# Fitting a helical minibinder to a Streptomyces phage protein

The site on this HK97 gp10 family phage protein from Streptomyces poses a mixed chemical problem. Aromatic and aliphatic side chains lie beside charged ones, so a binder must cover a greasy surface while leaving nearby charges with water or a partner.

Target sequence: MPTYETLPRFNNDLDRLTSEQRRRFRQTVTAFVEDLRTGRFRAGLRVKRVQRAPGVYELTWSMGTGPAGRATWEYGPEHRPGTPHVIWRRIGTHDILTGP

Starting minibinder, 63 residues long: MNVESKSALILLGFAMSGGDVEEALEEIEELMKKHGVKPSKELIKEYREFRESARERRRRASQ

Predicted structure:
């Protein structure tokens, strides 16, 4: 299982989501963790690099109604060799990409 | 952070790293009691979904 942490900005971003949006994100994280084991992310996650922020990645998920959700992360120093360490940076809509 | 966001972080930790879903849910219930709040319908739905996900993970791991 991967290790992780969240930045204070990510925690503040969470406060802006509804309970349903947060729930859908956690469902998405389950799929993300499965794919992280191989580094091959399923197409539905739309994982890609954030071009203006080297080392930062984004994923996309359905928040139900409204615009798609976006979350950004980076890999940090591994706590255990061979186990990814994920630092969650931002969560929200496309608007987070102005400060990924 | 509000109580709902703190609960979301506890459940995110379970989704990321696994562990005992019942312990995560107990932690959330204690947080709710401390703040005098009852679980919302949405949170109860999420409890059910997490229990199902945990059962599926154990099932796949034992195969």
């Amino acid at each position: 299982m991967p290790t992780y942490e969240t930045l204070p900005r990510f925690n503040n971003d969470l406060d802006r989501l509804t309970s349903e949006q947060r729930r859908r994100f956690r469902q998405t994280v389950t799929a993300f963790v499965e794919d992280l084991r191989t580094g091959r992310f399923r197409a539905g996650l739309r994982v890609k690099r954030v071009q203006r922020a080297p080392g930062v990645y984004e994923l996309t998920w359905s928040m139900g109604t409204g615009p798609a959700g976006r979350a950004t992360w980076e890999y940090g120093p591994e706590h255990r060799p061979g186990t990814p360490h994920v630092i969650w940076r931002r969560i929200g809509t496309h608007d987070i990409l102005t400060g990924p | 952070m509000n109580v709902e966001s703190k609960s979301a972080l506890i459940l995110l930790g379970f989704a990321m790293s696994g562990g005992d879903v019942e312990e995560a849910l107990e932690e959330i219930e204690e947080l709710m009691k401390k703040h005098g709040v009852k679980p919302s319908k949405e949170l109860i739905k999420e409890y059910r979904e997490f229990r199902e996900s945990a059962r599926e993970r154990r099932r796949r791991a034992s195969q």

All structures and effects described here come from computation, and none has been measured in an experiment. Each mutant is compared with the parent, meaning the best design up to that point.

## 1. V21I

V21I is predicted to be an affinity-neutral change. Position 21, in the binder's second helix, has no lasting contact with the target as either valine or isoleucine, so the extra carbon apparently adds nothing. The parent keeps Val21.

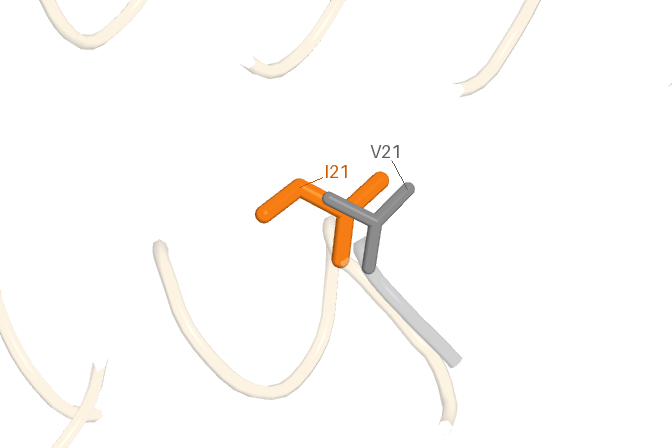
V21I, with no target residue near enough to draw; close-ups show the old side chain in gray, the new in orange and target residues in blue. Dashes in these pictures mark polar contacts in a single prediction; some don't hold up in repeat predictions, and the text doesn't count them.

## 2. G13R

G13R is modelled as affinity-enhancing. Gly13, in the binder's first helix, only grazes target Tyr4, whereas arginine rests against it. The long side chain may cover the ring, and replacing glycine may also steady the helix.

Elsewhere, binder Asn2 gains a hydrogen bond to target Asp15, and binder Ser5 settles against target Leu14, bonding to its backbone. Binder Glu4 loses its polar links to target Ser19 and Arg22, and Ser5 also releases that arginine. This mutant becomes the parent.

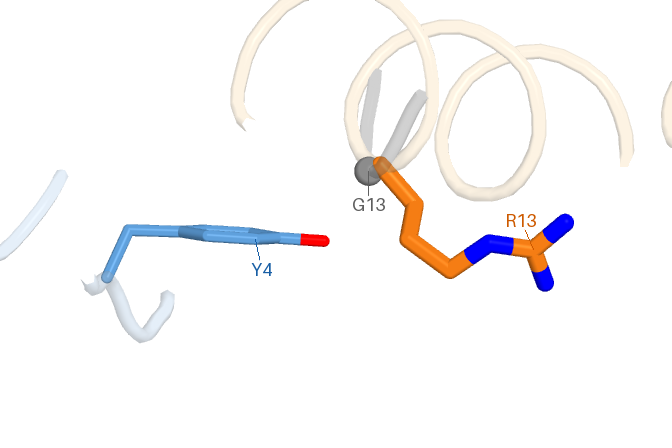
G13R beside target Tyr4.

## 3. M16V+E46W

After M16V+E46W, predicted affinity is far lower. Binder Met16, on the first helix, fills a hydrophobic pocket of target Pro2, Tyr4, Val29, Val33, Val86 and Trp88, while Glu46, on the third, leans on target Arg23. The mutant cannot be placed reliably, and the pair alone does not reveal which mutation is responsible.

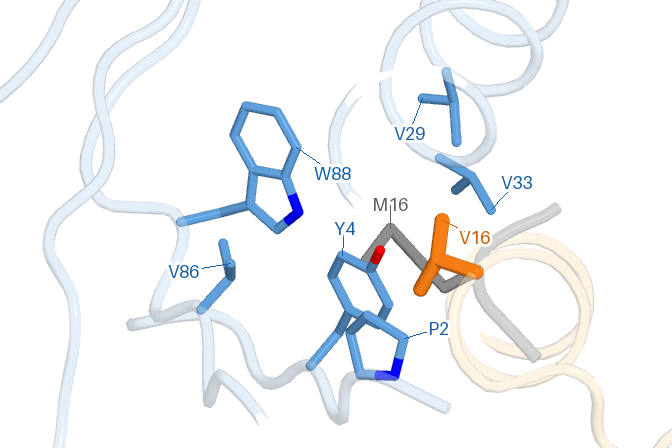
M16V among target Pro2, Tyr4, Val29, Val33, Val86 and Trp88.

## 4. M16I

The computed effect of M16I on binding is strongly detrimental. With only the pocket residue changed, no dependable binding mode emerges. Isoleucine is hydrophobic too, but it is shorter and branches next to the backbone, so it probably cannot match methionine's reach.

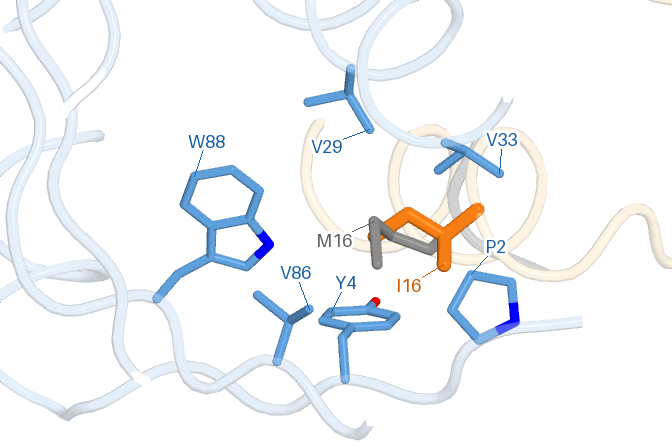
M16I with target residues including Tyr4, Val29 and Trp88.

## 5. R57N

R57N likely leaves complex formation about the same, according to the prediction. Neither residue holds a steady target contact from this spot on the binder's third helix, so there seems little to lose in this parent. Arg57 stays.

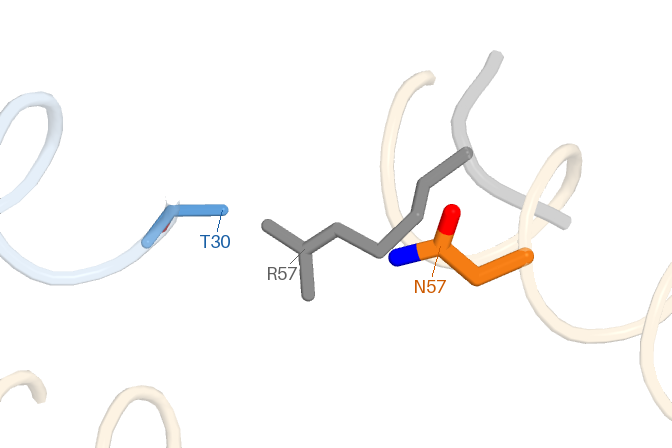
R57N near target Thr30.

## 6. L12F

L12F is predicted to be an affinity-reducing change. Leu12, on the binder's first helix, nestles among target Tyr4, Phe10, Phe25 and Val29, and the mutant's placement is uncertain. Aromatic neighbours might seem to invite another ring, but the space may be too tight for one.

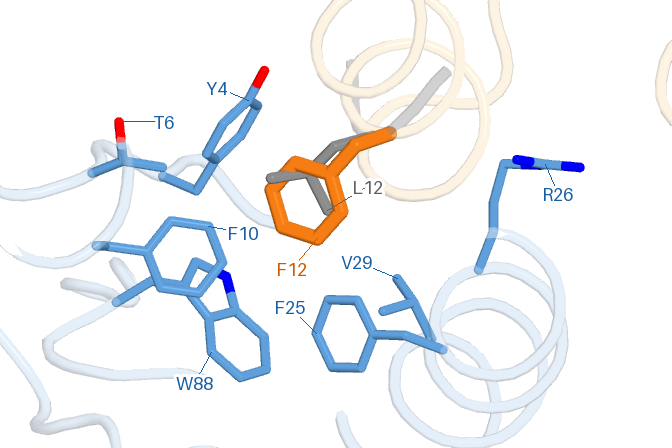
L12F with target residues including Tyr4, Phe10, Phe25 and Val29.

## 7. L9S

L9S is modelled as sharply affinity-lowering. Binder Leu9 lies against target Leu14, and the serine version finds no convincing position on the target. A small polar side chain presumably leaves that greasy patch uncovered, and serine also supports a helix less well.

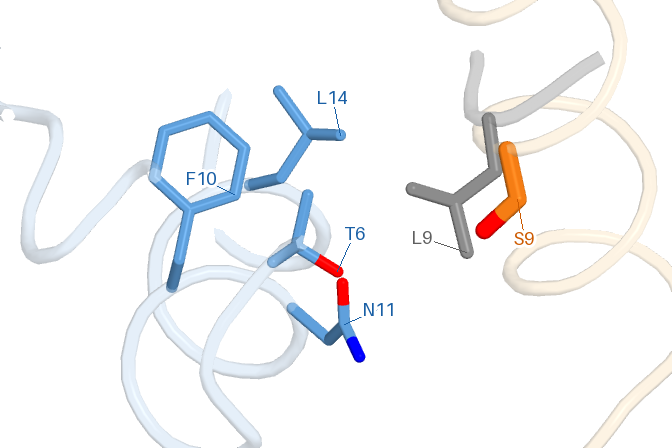
L9S with target Thr6, Phe10, Asn11 and Leu14.

## 8. R13I

After R13I, expected affinity is much lower. Binder Arg13 lies along target Tyr4, but isoleucine yields no trustworthy complex. Since even glycine permits docking, the trouble may be stiff bulk near the backbone, beyond any lost contact.

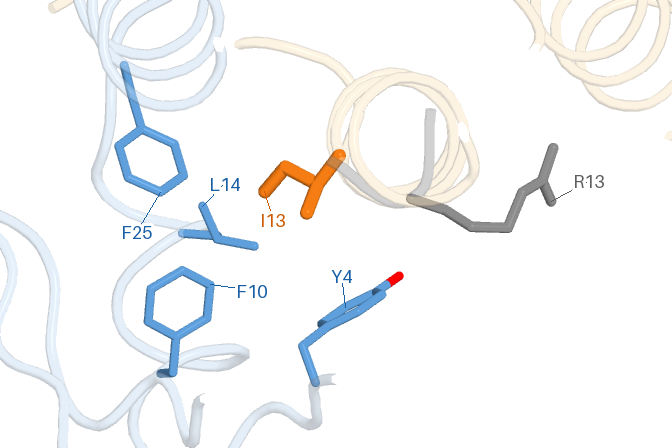
R13I laid onto the parent's pose, with target Tyr4, Phe10, Leu14 and Phe25.

## 9. M1N

The predicted effect of M1N on binding is detrimental. The binder's N-terminal methionine touches target Asn11, whereas asparagine finds no steady partner. Binder Asn2 loses its hydrogen bonds to target Asp15, and binder Ser5 its bond to the target Leu14 backbone. New contacts from binder Ala8 to target Leu14 and binder Leu9 to target Asn11 apparently fail to compensate, suggesting that methionine helps anchor this end.

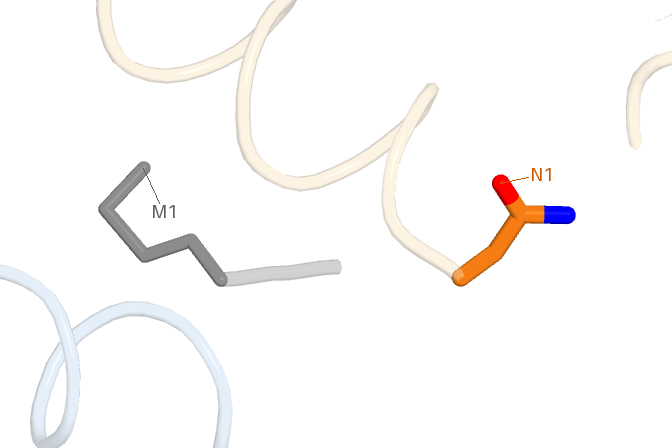
M1N, with the parent laid onto the mutant's pose and no target residue in range.

## 10. R58H

R58H is expected to leave complex formation essentially unaffected. Near the end of the binder's third helix, neither arginine nor histidine engages the target consistently, which fits the neutral result. Arg58 remains.

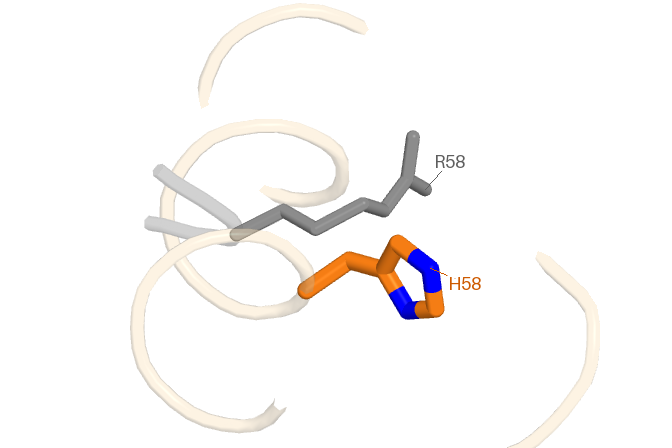
R58H, with no target residue close enough to show.

## 11. M16W

M16W is computed to be a roughly affinity-neutral change. Tryptophan keeps methionine's pocket contacts, reaches target Thr3, Phe32 and Leu36, and hydrogen-bonds to the target Pro2 backbone. Binder Ala8, Leu9 and Ala15 also gain contacts, but Asn2 and Ser5 lose part of their hold on target Asp15 and Leu14. The pocket seems to accept a large ring, perhaps at a cost to the binder's N-terminus. The parent retains Met16.

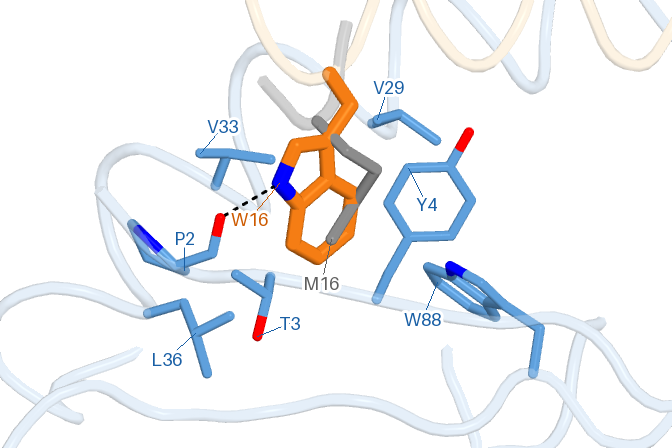
M16W among target Pro2, Thr3, Tyr4, Val29, Val33, Leu36 and Trp88.

## 12. R13Y

R13Y is predicted to be strongly affinity-lowering. The parent's arginine contacts target Tyr4, but the mutant gives no reliable arrangement, and hence no evidence of ring stacking. Like isoleucine, tyrosine may be too inflexible for a spot where arginine can bend toward water.

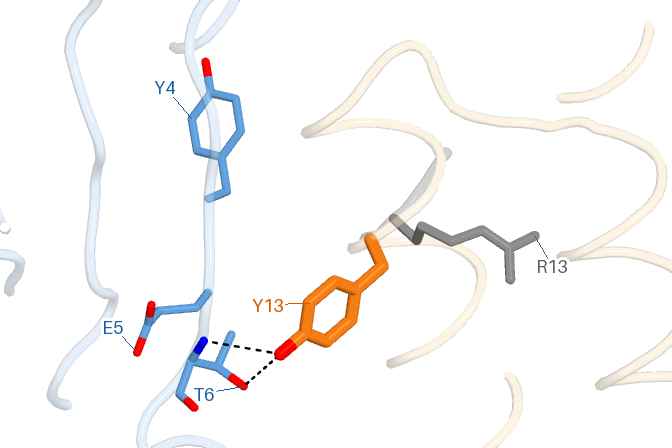
R13Y beside target Tyr4, Glu5 and Thr6.

## 13. M1H+A8W

After M1H+A8W, modelled affinity is far lower. In the parent, Met1 meets target Asn11 and Ala8 sits against target Arg22; the mutant's binding mode is unresolved. Tryptophan may crowd the first helix away, and histidine may loosen the terminus, but their effects cannot be separated.

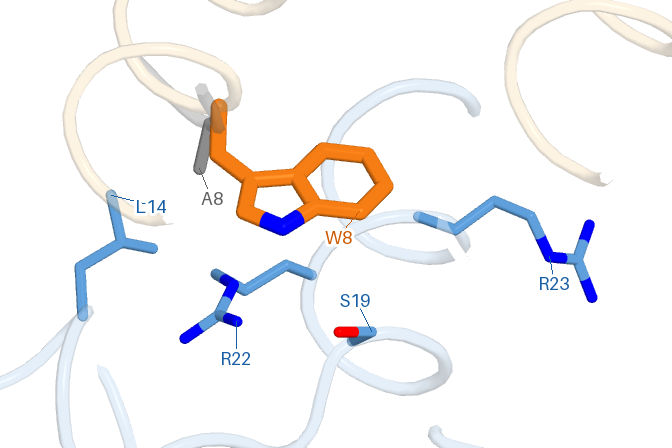
A8W with target Leu14, Ser19, Arg22 and Arg23.

## 14. E4F

The computed effect of E4F on binding is about neutral. Binder Glu4, without its salt bridge since G13R, only brushes target Arg22, and phenylalanine does the same. The position appears peripheral, and Glu4 stays.

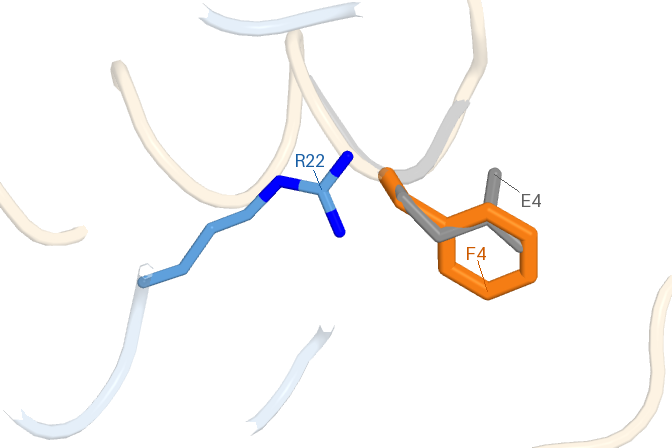
E4F near target Arg22.

## 15. M16G

M16G is expected to strongly disfavor complex formation. Glycine removes the binder side chain that fills the target's pocket, and no credible docking remains. Together with isoleucine and tryptophan, this suggests that position 16 needs hydrophobic reach.

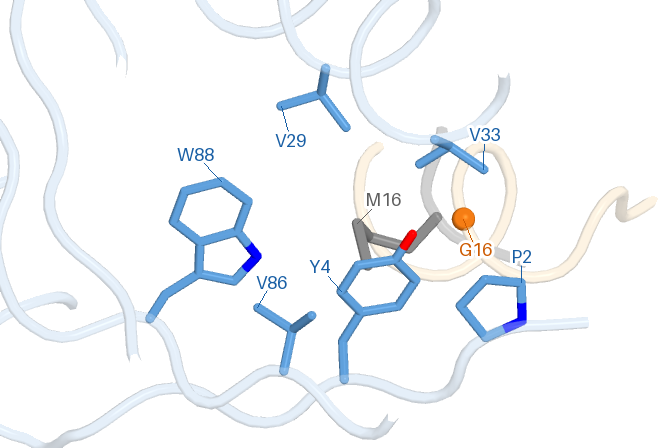
M16G with target Pro2, Tyr4, Val29, Val33, Val86 and Trp88.

## 16. F14V+S17T

F14V+S17T is predicted to be an affinity-enhancing change. On the binder's first helix, position 14 has no persistent target contact before or after. Ser17 only skims target Met1, Pro2 and Tyr4, whereas threonine presses against Tyr4. Its added methyl group is a plausible contributor, though neither mutation is tested alone. Both pass into the new parent.

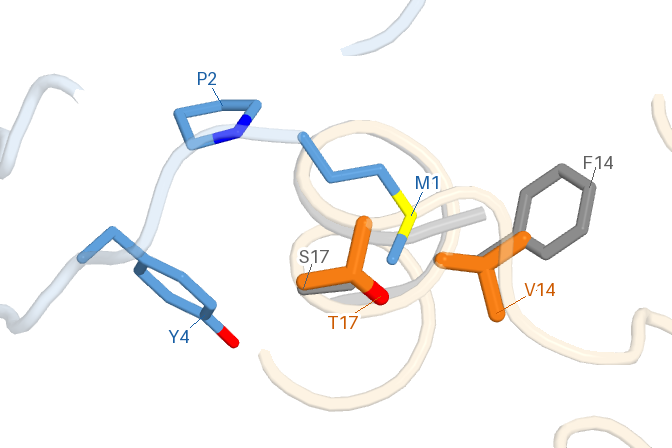
F14V+S17T with target Met1, Pro2 and Tyr4.

## 17. R51L

R51L is modelled as strongly affinity-enhancing. Neither residue at this third-helix position steadily touches the target, so direct contacts do not explain the gain. Elsewhere, binder Tyr47 now meets target Arg26, and binder Arg57 forms a salt bridge with target Glu34, though it also nears the like charge of target Arg42. Leucine may help seat the helix differently. This mutant becomes the parent.

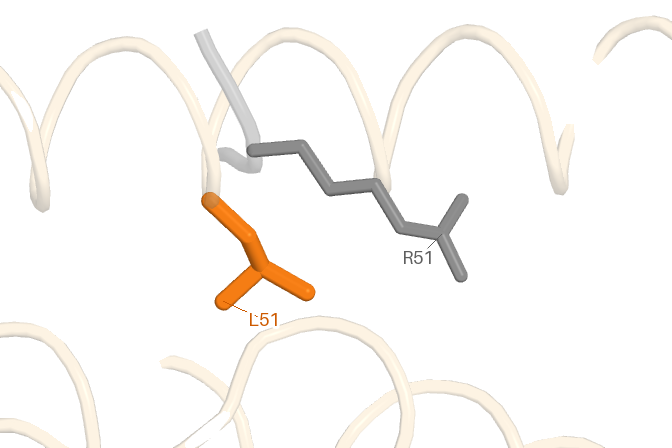
R51L, with the previous binder laid onto the mutant's pose and no target residue in range.

## 18. T17V

After T17V, predicted affinity is about the same. The similarly shaped valine keeps the contact with target Tyr4, while binder Met16 loses touch with target Pro2. Threonine's hydroxyl therefore seems dispensable, but the parent keeps Thr17.

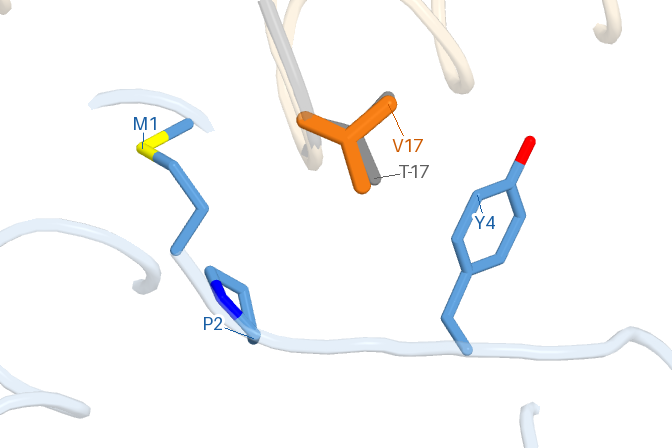
T17V with target Met1, Pro2 and Tyr4.

## What this target wants from a binder

The best design carries G13R+F14V+S17T+R51L. It is predicted to bind far better than the starting design, with a confidently modelled interface.

Final sequence: MNVESKSALILLRVAMTGGDVEEALEEIEELMKKHGVKPSKELIKEYREFLESARERRRRASQ

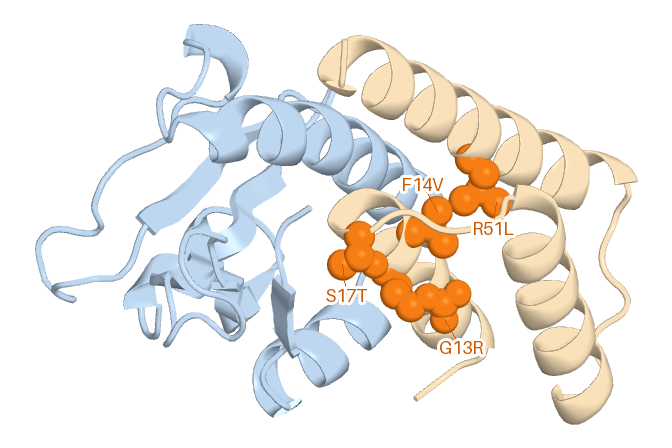
The final complex, with the target in pale blue, the binder in pale orange and side chains that differ from the start as orange spheres.

The predictions favor a hydrophobic face on the binder's first helix: leucine at 9 against target Leu14, leucine at 12 among the aromatic rings, and a far-reaching side chain at 16, either methionine or tryptophan. Beside target Tyr4, they favor flexible arginine at 13 and accept threonine or valine at 17.

Around that core, they favor methionine at binder position 1, with Asn2 and Ser5 hydrogen-bonding to target Asp15. They also favor leucine at 51, which seems to act indirectly. In the final model, the third helix pairs binder Glu46 with target Arg23 and Arg26, and binder Arg57 with target Glu34.

The predictions argue against glycine or short, branched residues at 16, serine at 9, phenylalanine at 12, isoleucine or tyrosine at 13, and asparagine at 1. On this surface, shape appears to matter as much as hydrophobicity, and extra contacts alone do not ensure stronger predicted binding.